The target is a HepT-like ribonuclease domain-containing protein from Brevibacterium, and the sequence shown may be just one domain of it.

Target sequence: MDFDRANIRTELRAILRRTQSVAATAREEFSDGTASYDIAGIAIIRLASLTERAEFAIWMKLLTKDEVLSIRATRNIVAHAGYASMDDDRFWDTVTKRVPELIERLLSSEE

The site is a largely helical surface, and the binder is a nanobody.

Starting nanobody: ELQLVESGGGLVQAGGSLTVSCAASGFTLSRYIMHWSRQAPGKERELVATIFIFPVTKYADTVKGRFTISRDNAKNTLYLQMNSLKPEDTAMYYCARPEQRDSDKLYWGQGTQVTVSG

In the starting model, the nanobody's CDR1 and CDR2 loops lie along the target helix running from D66 to I77 and reach across to target R90, T94 and R98. Every structure and binding outcome here comes from computation, with nothing measured. Each mutant is made from the incumbent, the best nanobody so far, and judged against it.

## Mutant 1

Could you tell me whether I to T at position 33, with P to F at position 55, improves predicted affinity?

Prediction: No, predicted affinity drops sharply. Binder I33 rests against target D66 and L69, while binder P55 nestles among target T74, M86, R90, F91 and T94. Threonine offers less nonpolar surface and phenylalanine needs more room, but the mutant has no reliable pose to show which matters. The starting design stays.

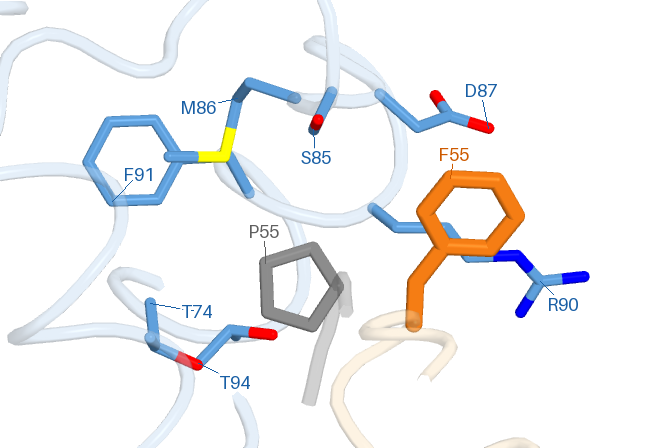
P to F at position 55, with the old side chain gray, the new one orange, and target residues including T74, R90 and F91 blue. In every panel, a dashed line is a polar contact in that particular model; the text follows the consensus of the predictions, so the two can differ.

## Mutant 2

Is modelled binding gained or reduced with I to V at position 33 and P to E at position 55?

Prediction: Greatly reduced, so the incumbent stands. The model cannot place this mutant confidently. Valine shortens the side chain that meets target L69, and glutamate may bring a poorly solvated charge near target M86 and F91.

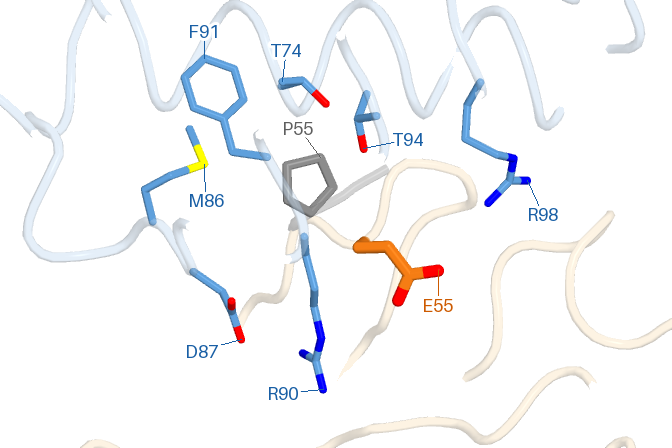
P to E at position 55, beside target M86, R90 and F91.

## Mutant 3

What is your verdict on I to V at position 53 with Q to S at position 100: a help, a hindrance, or neither for predicted binding?

Prediction: A major hindrance, and neither mutation is kept. Binder I53 lies against target D66, E67 and S70, and binder Q100 hydrogen-bonds to that same D66. Both replacements are shorter and may fall out of reach, though no dependable complex confirms this.

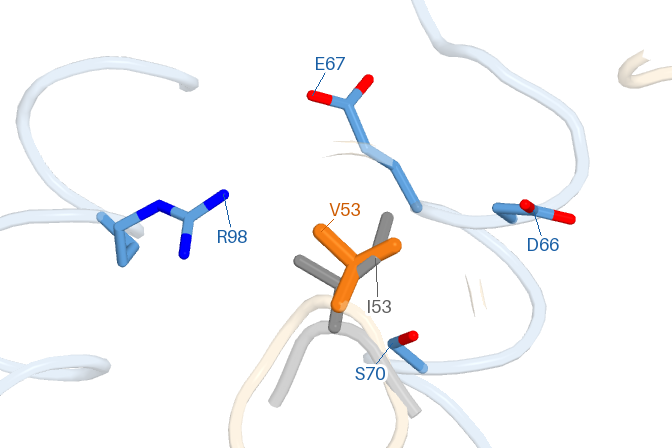
I to V at position 53, near target D66, E67 and S70.

## Mutant 4

Does computed affinity improve with I to A at position 33 and F to Q at position 52?

Prediction: No, computed affinity falls steeply, and the incumbent remains. Binder F52 covers target L69, S70 and A73, sharing the leucine with binder I33. A small alanine and a polar glutamine probably strip away this hydrophobic cover, and the mutant's placement is uncertain.

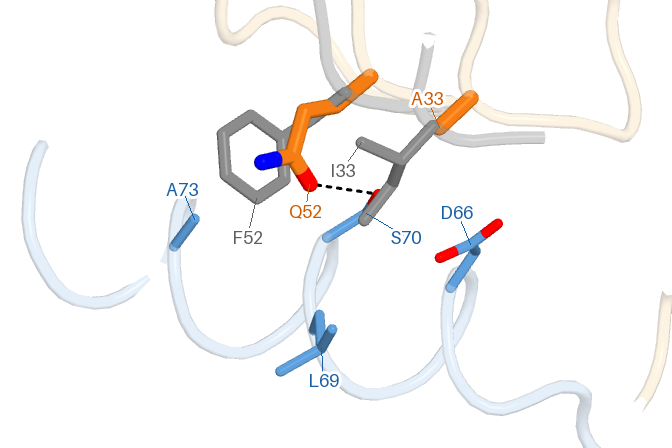
F to Q at position 52 and I to A at position 33, with target D66, L69, S70 and A73.

## Mutant 5

Is predicted binding gained or reduced with Y to K at position 32 and I to S at position 53?

Prediction: Heavily reduced, so both are discarded. Binder Y32 only grazes target D66, whereas binder I53 sits firmly against the helix. Serine would surrender much of that packing, and losing the tyrosine might disturb CDR1. No trustworthy pose emerges to separate these ideas.

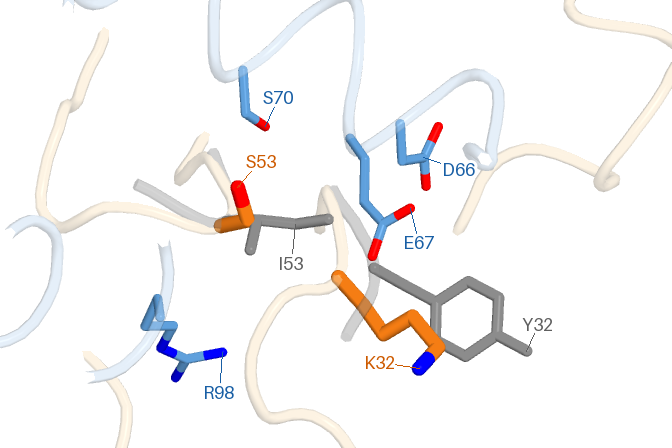
I to S at position 53 and Y to K at position 32, overlaid on the incumbent's pose near target D66, E67 and S70.

## Mutant 6

Would you call R to Y at position 31 with F to P at position 54 a help, a hindrance, or neither for modelled binding?

Prediction: A severe hindrance, and the incumbent holds. Tyrosine removes the positive charge that binder R31 holds near target R105. However, proline removes the ring lying against target S70, I71, T74, T94 and V99, and restricts the backbone. That loss plausibly dominates, although the new contacts cannot be modelled reliably.

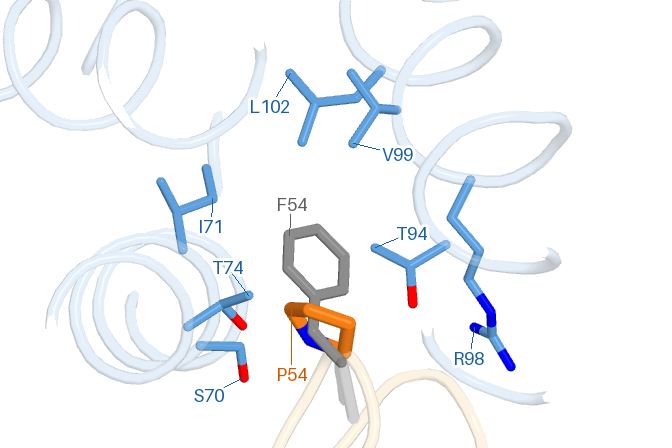
F to P at position 54, overlaid on the incumbent's pose among target S70, I71, T74 and T94.

## Mutant 7

Can you say whether P to L at position 55 and V to Y at position 56 improve expected affinity?

Prediction: No, expected affinity is about steady, and the incumbent is retained. Binder L55 keeps most of proline's neighbours, trades target T94 for I77, and adds a backbone hydrogen bond to target R90. Binder Y56 keeps target A73 and I77 but loses T74. Elsewhere, binder R31 gains a salt bridge to target E67, and binder I53 and F54 reach target R98. The larger side chains seem to be accommodated by rearrangement, without net benefit.

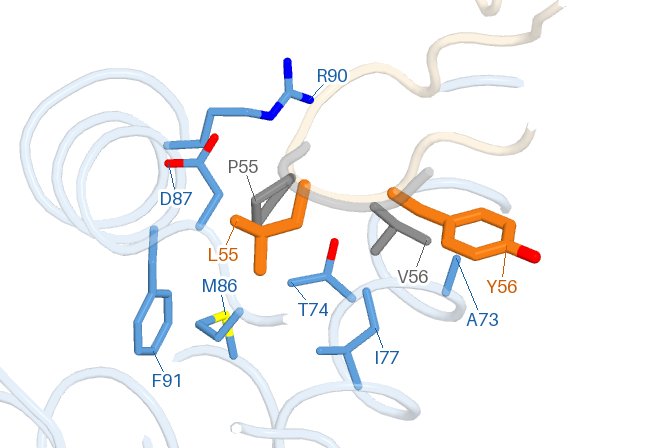
P to L at position 55 and V to Y at position 56, with target A73, T74, I77 and R90.

## Mutant 8

Is computed binding gained or reduced with Y to K at position 32 and F to Q at position 54?

Prediction: Reduced by a wide margin, so neither carries forward. The mutant has no convincing pose. Glutamine is probably a poor substitute for an aromatic ring against nonpolar target I71 and V99, but the binder's new lysine may share the blame.

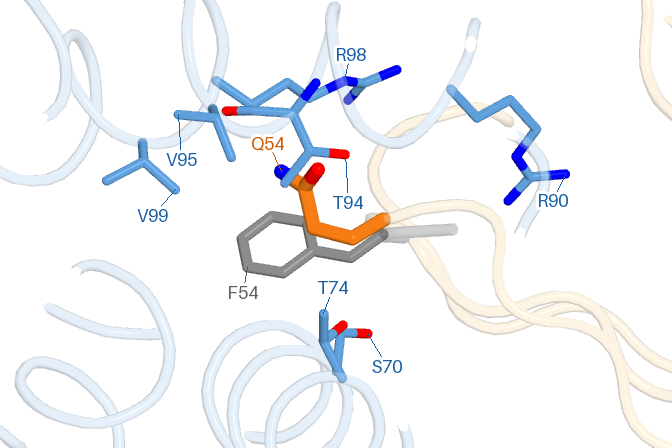
F to Q at position 54, overlaid on the incumbent's pose near target S70, T74, T94 and V99.

## Mutant 9

How would you judge S to D at position 30 with S to I at position 103: a help, a hindrance, or neither for predicted binding?

Prediction: Neither, really, and the incumbent stays. Binder D30 keeps the backbone hydrogen bond to target R98 and adds packing and a salt bridge there. Meanwhile, binder R31 comes close to that same positive residue, and binder Q100 loses its hydrogen bond to target D66, so gains and costs may cancel. Binder I103 merely brushes target K65 and L69.

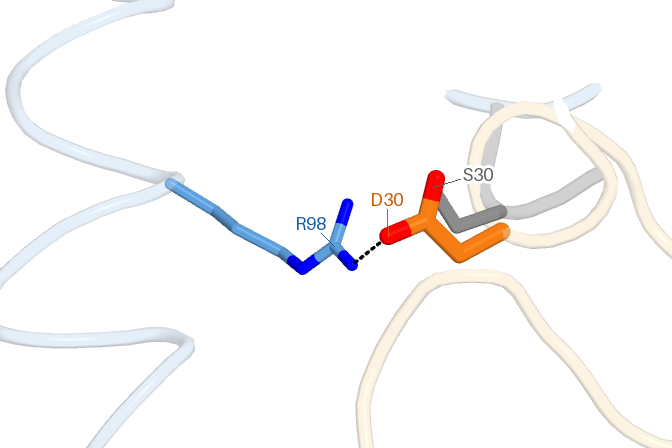
S to D at position 30, beside target R98.

## Mutant 10

Do I to V at position 33 and F to H at position 54 improve modelled affinity?

Prediction: No, modelled affinity drops a long way, and both are rejected. The mutations look conservative, yet the complex becomes uncertain. Histidine is smaller and more polar than phenylalanine, and valine is one carbon short of isoleucine, so packing against target I71 and L69, respectively, may suffer.

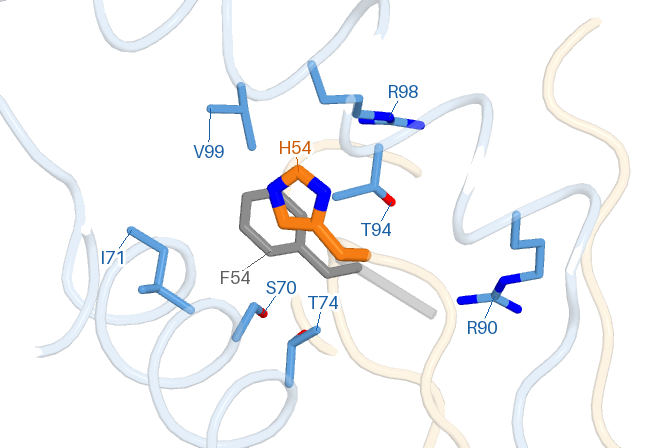
F to H at position 54, overlaid on the incumbent's pose among target S70, I71 and T94.

## Mutant 11

Is expected binding gained or reduced with R to S at position 31 and P to Q at position 55?

Prediction: Gained, by a large margin, and this mutant becomes the incumbent. Binder S31 lightly touches target D66 and ends the like-charge encounter with target R105. Binder Q55 exchanges proline's broad contacts for packing and a backbone hydrogen bond with target R90. Next door, binder F54 gains a backbone hydrogen bond to target T94 and leans on target R98. Reduced repulsion and a freer CDR2 backbone are both plausible causes, and neither is isolated.

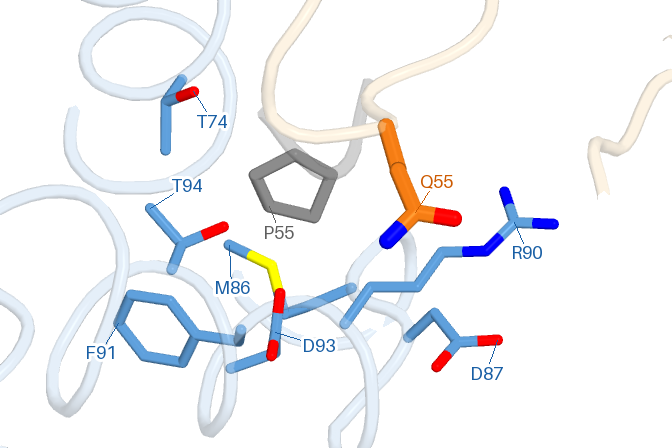
P to Q at position 55, near target T74, R90 and T94.

## Mutant 12

Could you give your verdict on S to D at position 30 with P to S at position 98: a help, a hindrance, or neither for computed binding?

Prediction: A help, and both mutations join the incumbent. Binder S98 hydrogen-bonds to target D66, which proline only skimmed and could not donate a hydrogen bond to. Binder D30 keeps the backbone hydrogen bond to target R98, with no salt bridge in this model. Its negative charge may still suit that neighbourhood, but the credit belongs to the pair.

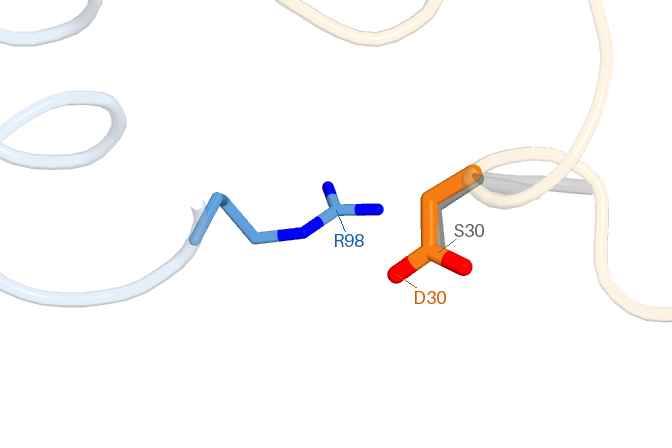
S to D at position 30, shown with target R98.

## Mutant 13

Would you tell me whether I to L at position 33 and F to V at position 54 improve predicted affinity?

Prediction: No, predicted affinity plunges, leaving the incumbent in place. Binder F54 now lies against target S70, I71, T94 and R98, a span valine probably cannot cover. Leucine changes the branching beside target D66 and L69. Both replacements are hydrophobic, yet no firm pose results, suggesting that size and shape matter too.

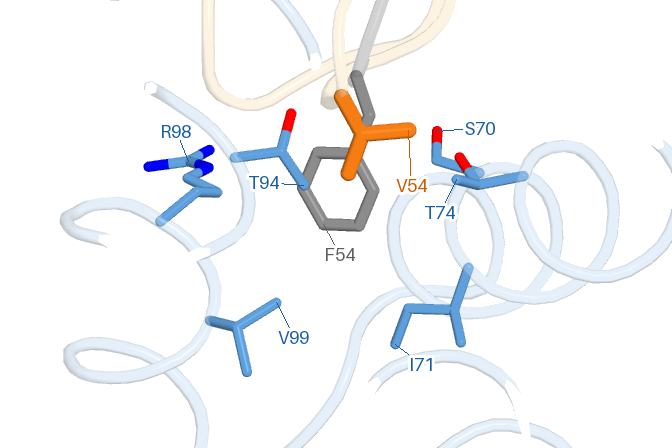
F to V at position 54, among target S70, I71, T94 and R98.

## Mutant 14

Is modelled binding gained or reduced with I to N at position 33 and F to V at position 52?

Prediction: Sharply reduced, and the incumbent is unchanged. Both original side chains enclose target L69. Making one polar and shrinking the other likely uncovers that leucine, although the mutant's pose is too doubtful to tell.

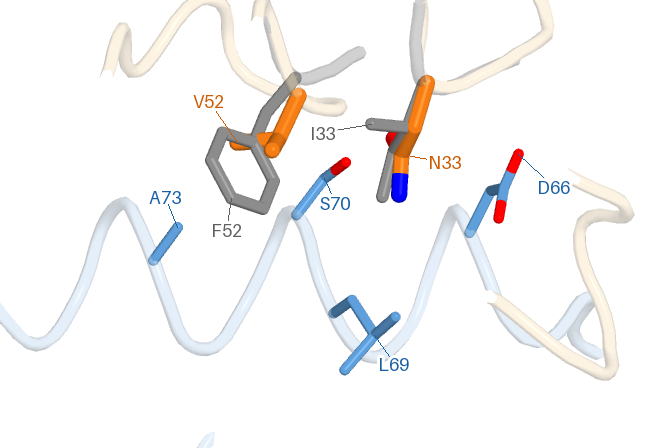
I to N at position 33 and F to V at position 52, overlaid on the incumbent's pose beside target D66, L69 and A73.

## Mutant 15

Is I to S at position 51 with T to W at position 57 a help, a hindrance, or neither for expected binding?

Prediction: A large hindrance, so neither is adopted. Both original residues only graze target R90. Binder W57 finds new packing on target S85 and D87, but binder S51 makes no lasting contact and binder F52 loses target L69. Even separating binder R71 from the like-charged target R98 does not compensate. The mutations may shift CDR2, adding contact at the rim at the expense of the centre.

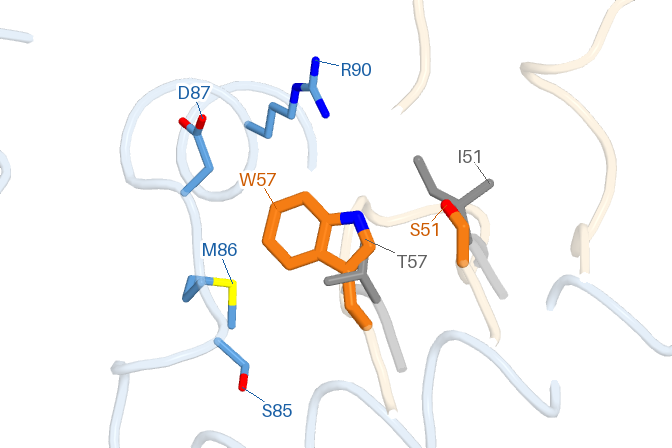
T to W at position 57 and I to S at position 51, near target S85, D87 and R90.

## Mutant 16

Could you say whether F to M at position 52 and F to M at position 54 improve computed affinity?

Prediction: No, computed affinity is far lower, and the incumbent stands. The binder's two rings cover target L69, S70, I71 and A73 between them. Methionine is nonpolar but flexible, and probably cannot reproduce their flat, rigid surfaces. The model offers no secure placement.

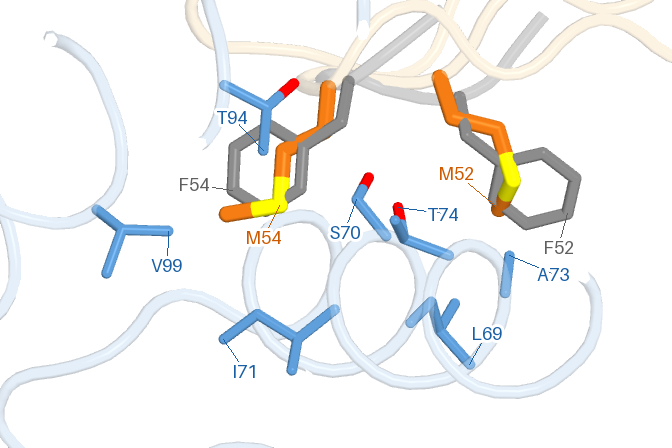
F to M at positions 52 and 54, with target L69, S70, I71 and A73.

## Mutant 17

Is predicted binding gained or reduced with Q to G at position 55 and Q to S at position 100?

Prediction: Gained, making this the new incumbent. Binder G55 gives up glutamine's hydrogen bonds and packing with target R90, and binder S100 loses a faint touch on target K65, so the local contacts do not explain the gain. Elsewhere, binder D30 forms a salt bridge with target R98, and binder R101 makes a backbone-to-backbone hydrogen bond with target K65. The smaller residues may let the loops settle more favorably.

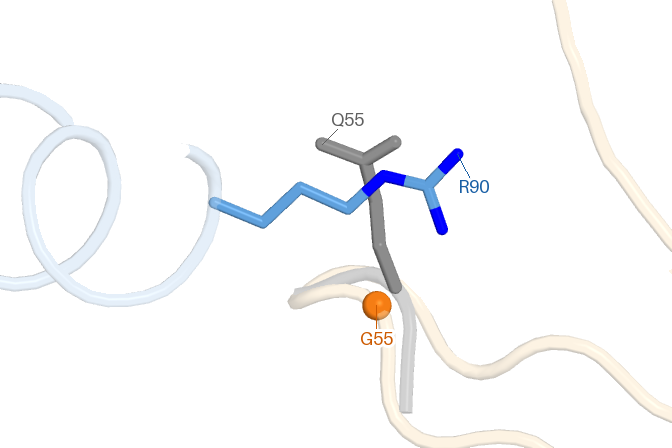
Q to G at position 55, beside target R90.

## Mutant 18

What do you make of I to H at position 53 with D to Q at position 104: a help, a hindrance, or neither for modelled binding?

Prediction: A serious hindrance, and the incumbent is kept. Binder D104 forms a salt bridge with target K65, which neutral glutamine cannot preserve. Histidine puts a polar ring where isoleucine fits against target D66, E67 and S70. With no credible pose, either mutation could be responsible.

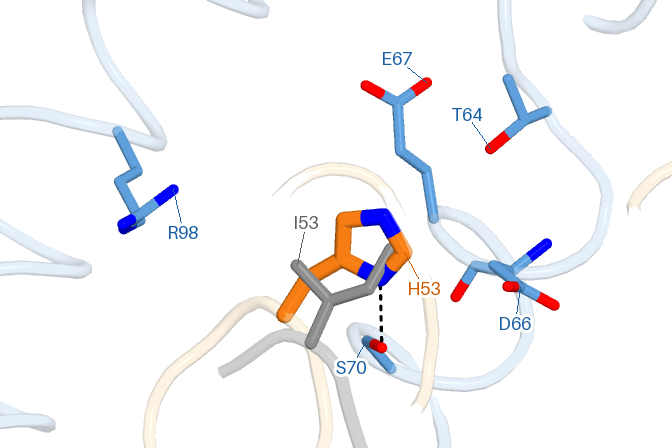
I to H at position 53, near target D66, E67 and S70.

## The resulting design

Mutant 17 is the best overall, with far better predicted binding than the start and a confidently modelled interface. It carries S to D at position 30, R to S at position 31, P to G at position 55, P to S at position 98 and Q to S at position 100.

Final sequence: ELQLVESGGGLVQAGGSLTVSCAASGFTLDSYIMHWSRQAPGKERELVATIFIFGVTKYADTVKGRFTISRDNAKNTLYLQMNSLKPEDTAMYYCARSESRDSDKLYWGQGTQVTVSG

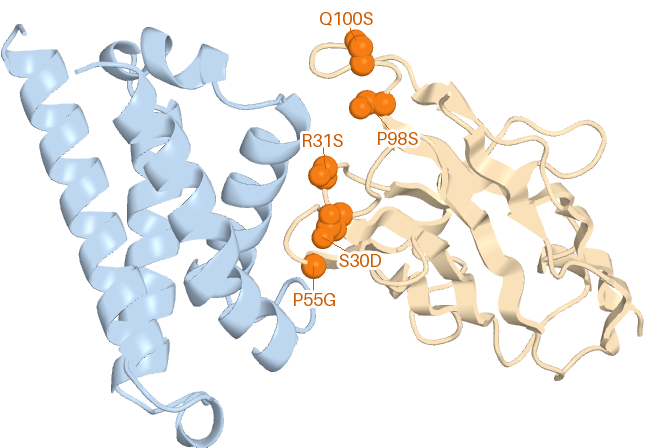
The whole final complex, with the target pale blue, the binder pale orange, and side chains that differ from the start as orange spheres.

## What this target wants

The predictions favor a closely fitted hydrophobic centre: isoleucine at binder positions 33 and 53 and phenylalanine at 52 and 54, set against the target helix from D66 to A73, with binder V56 extending the contact to target I77. Every mutant that alters one of those four central residues fares far worse, although each carries two mutations, so individual contributions remain inferred.

Around that centre, the predictions favor acidic side chains facing the target's basic ones, with binder D30 at target R98 and binder D104 at target K65. Binder R101 adds hydrogen bonds to the backbone of target K61, L63 and K65. The best design has small residues at binder positions 31, 55, 98 and 100, though position 55 also accommodates leucine or glutamine in the combinations tried.

The models argue against shrinking the central side chains, making them polar, or exchanging their rings for flexible chains. They also suggest avoiding a positive charge at binder position 31, near the target's arginines, and any new contact at the rim that costs packing on target L69.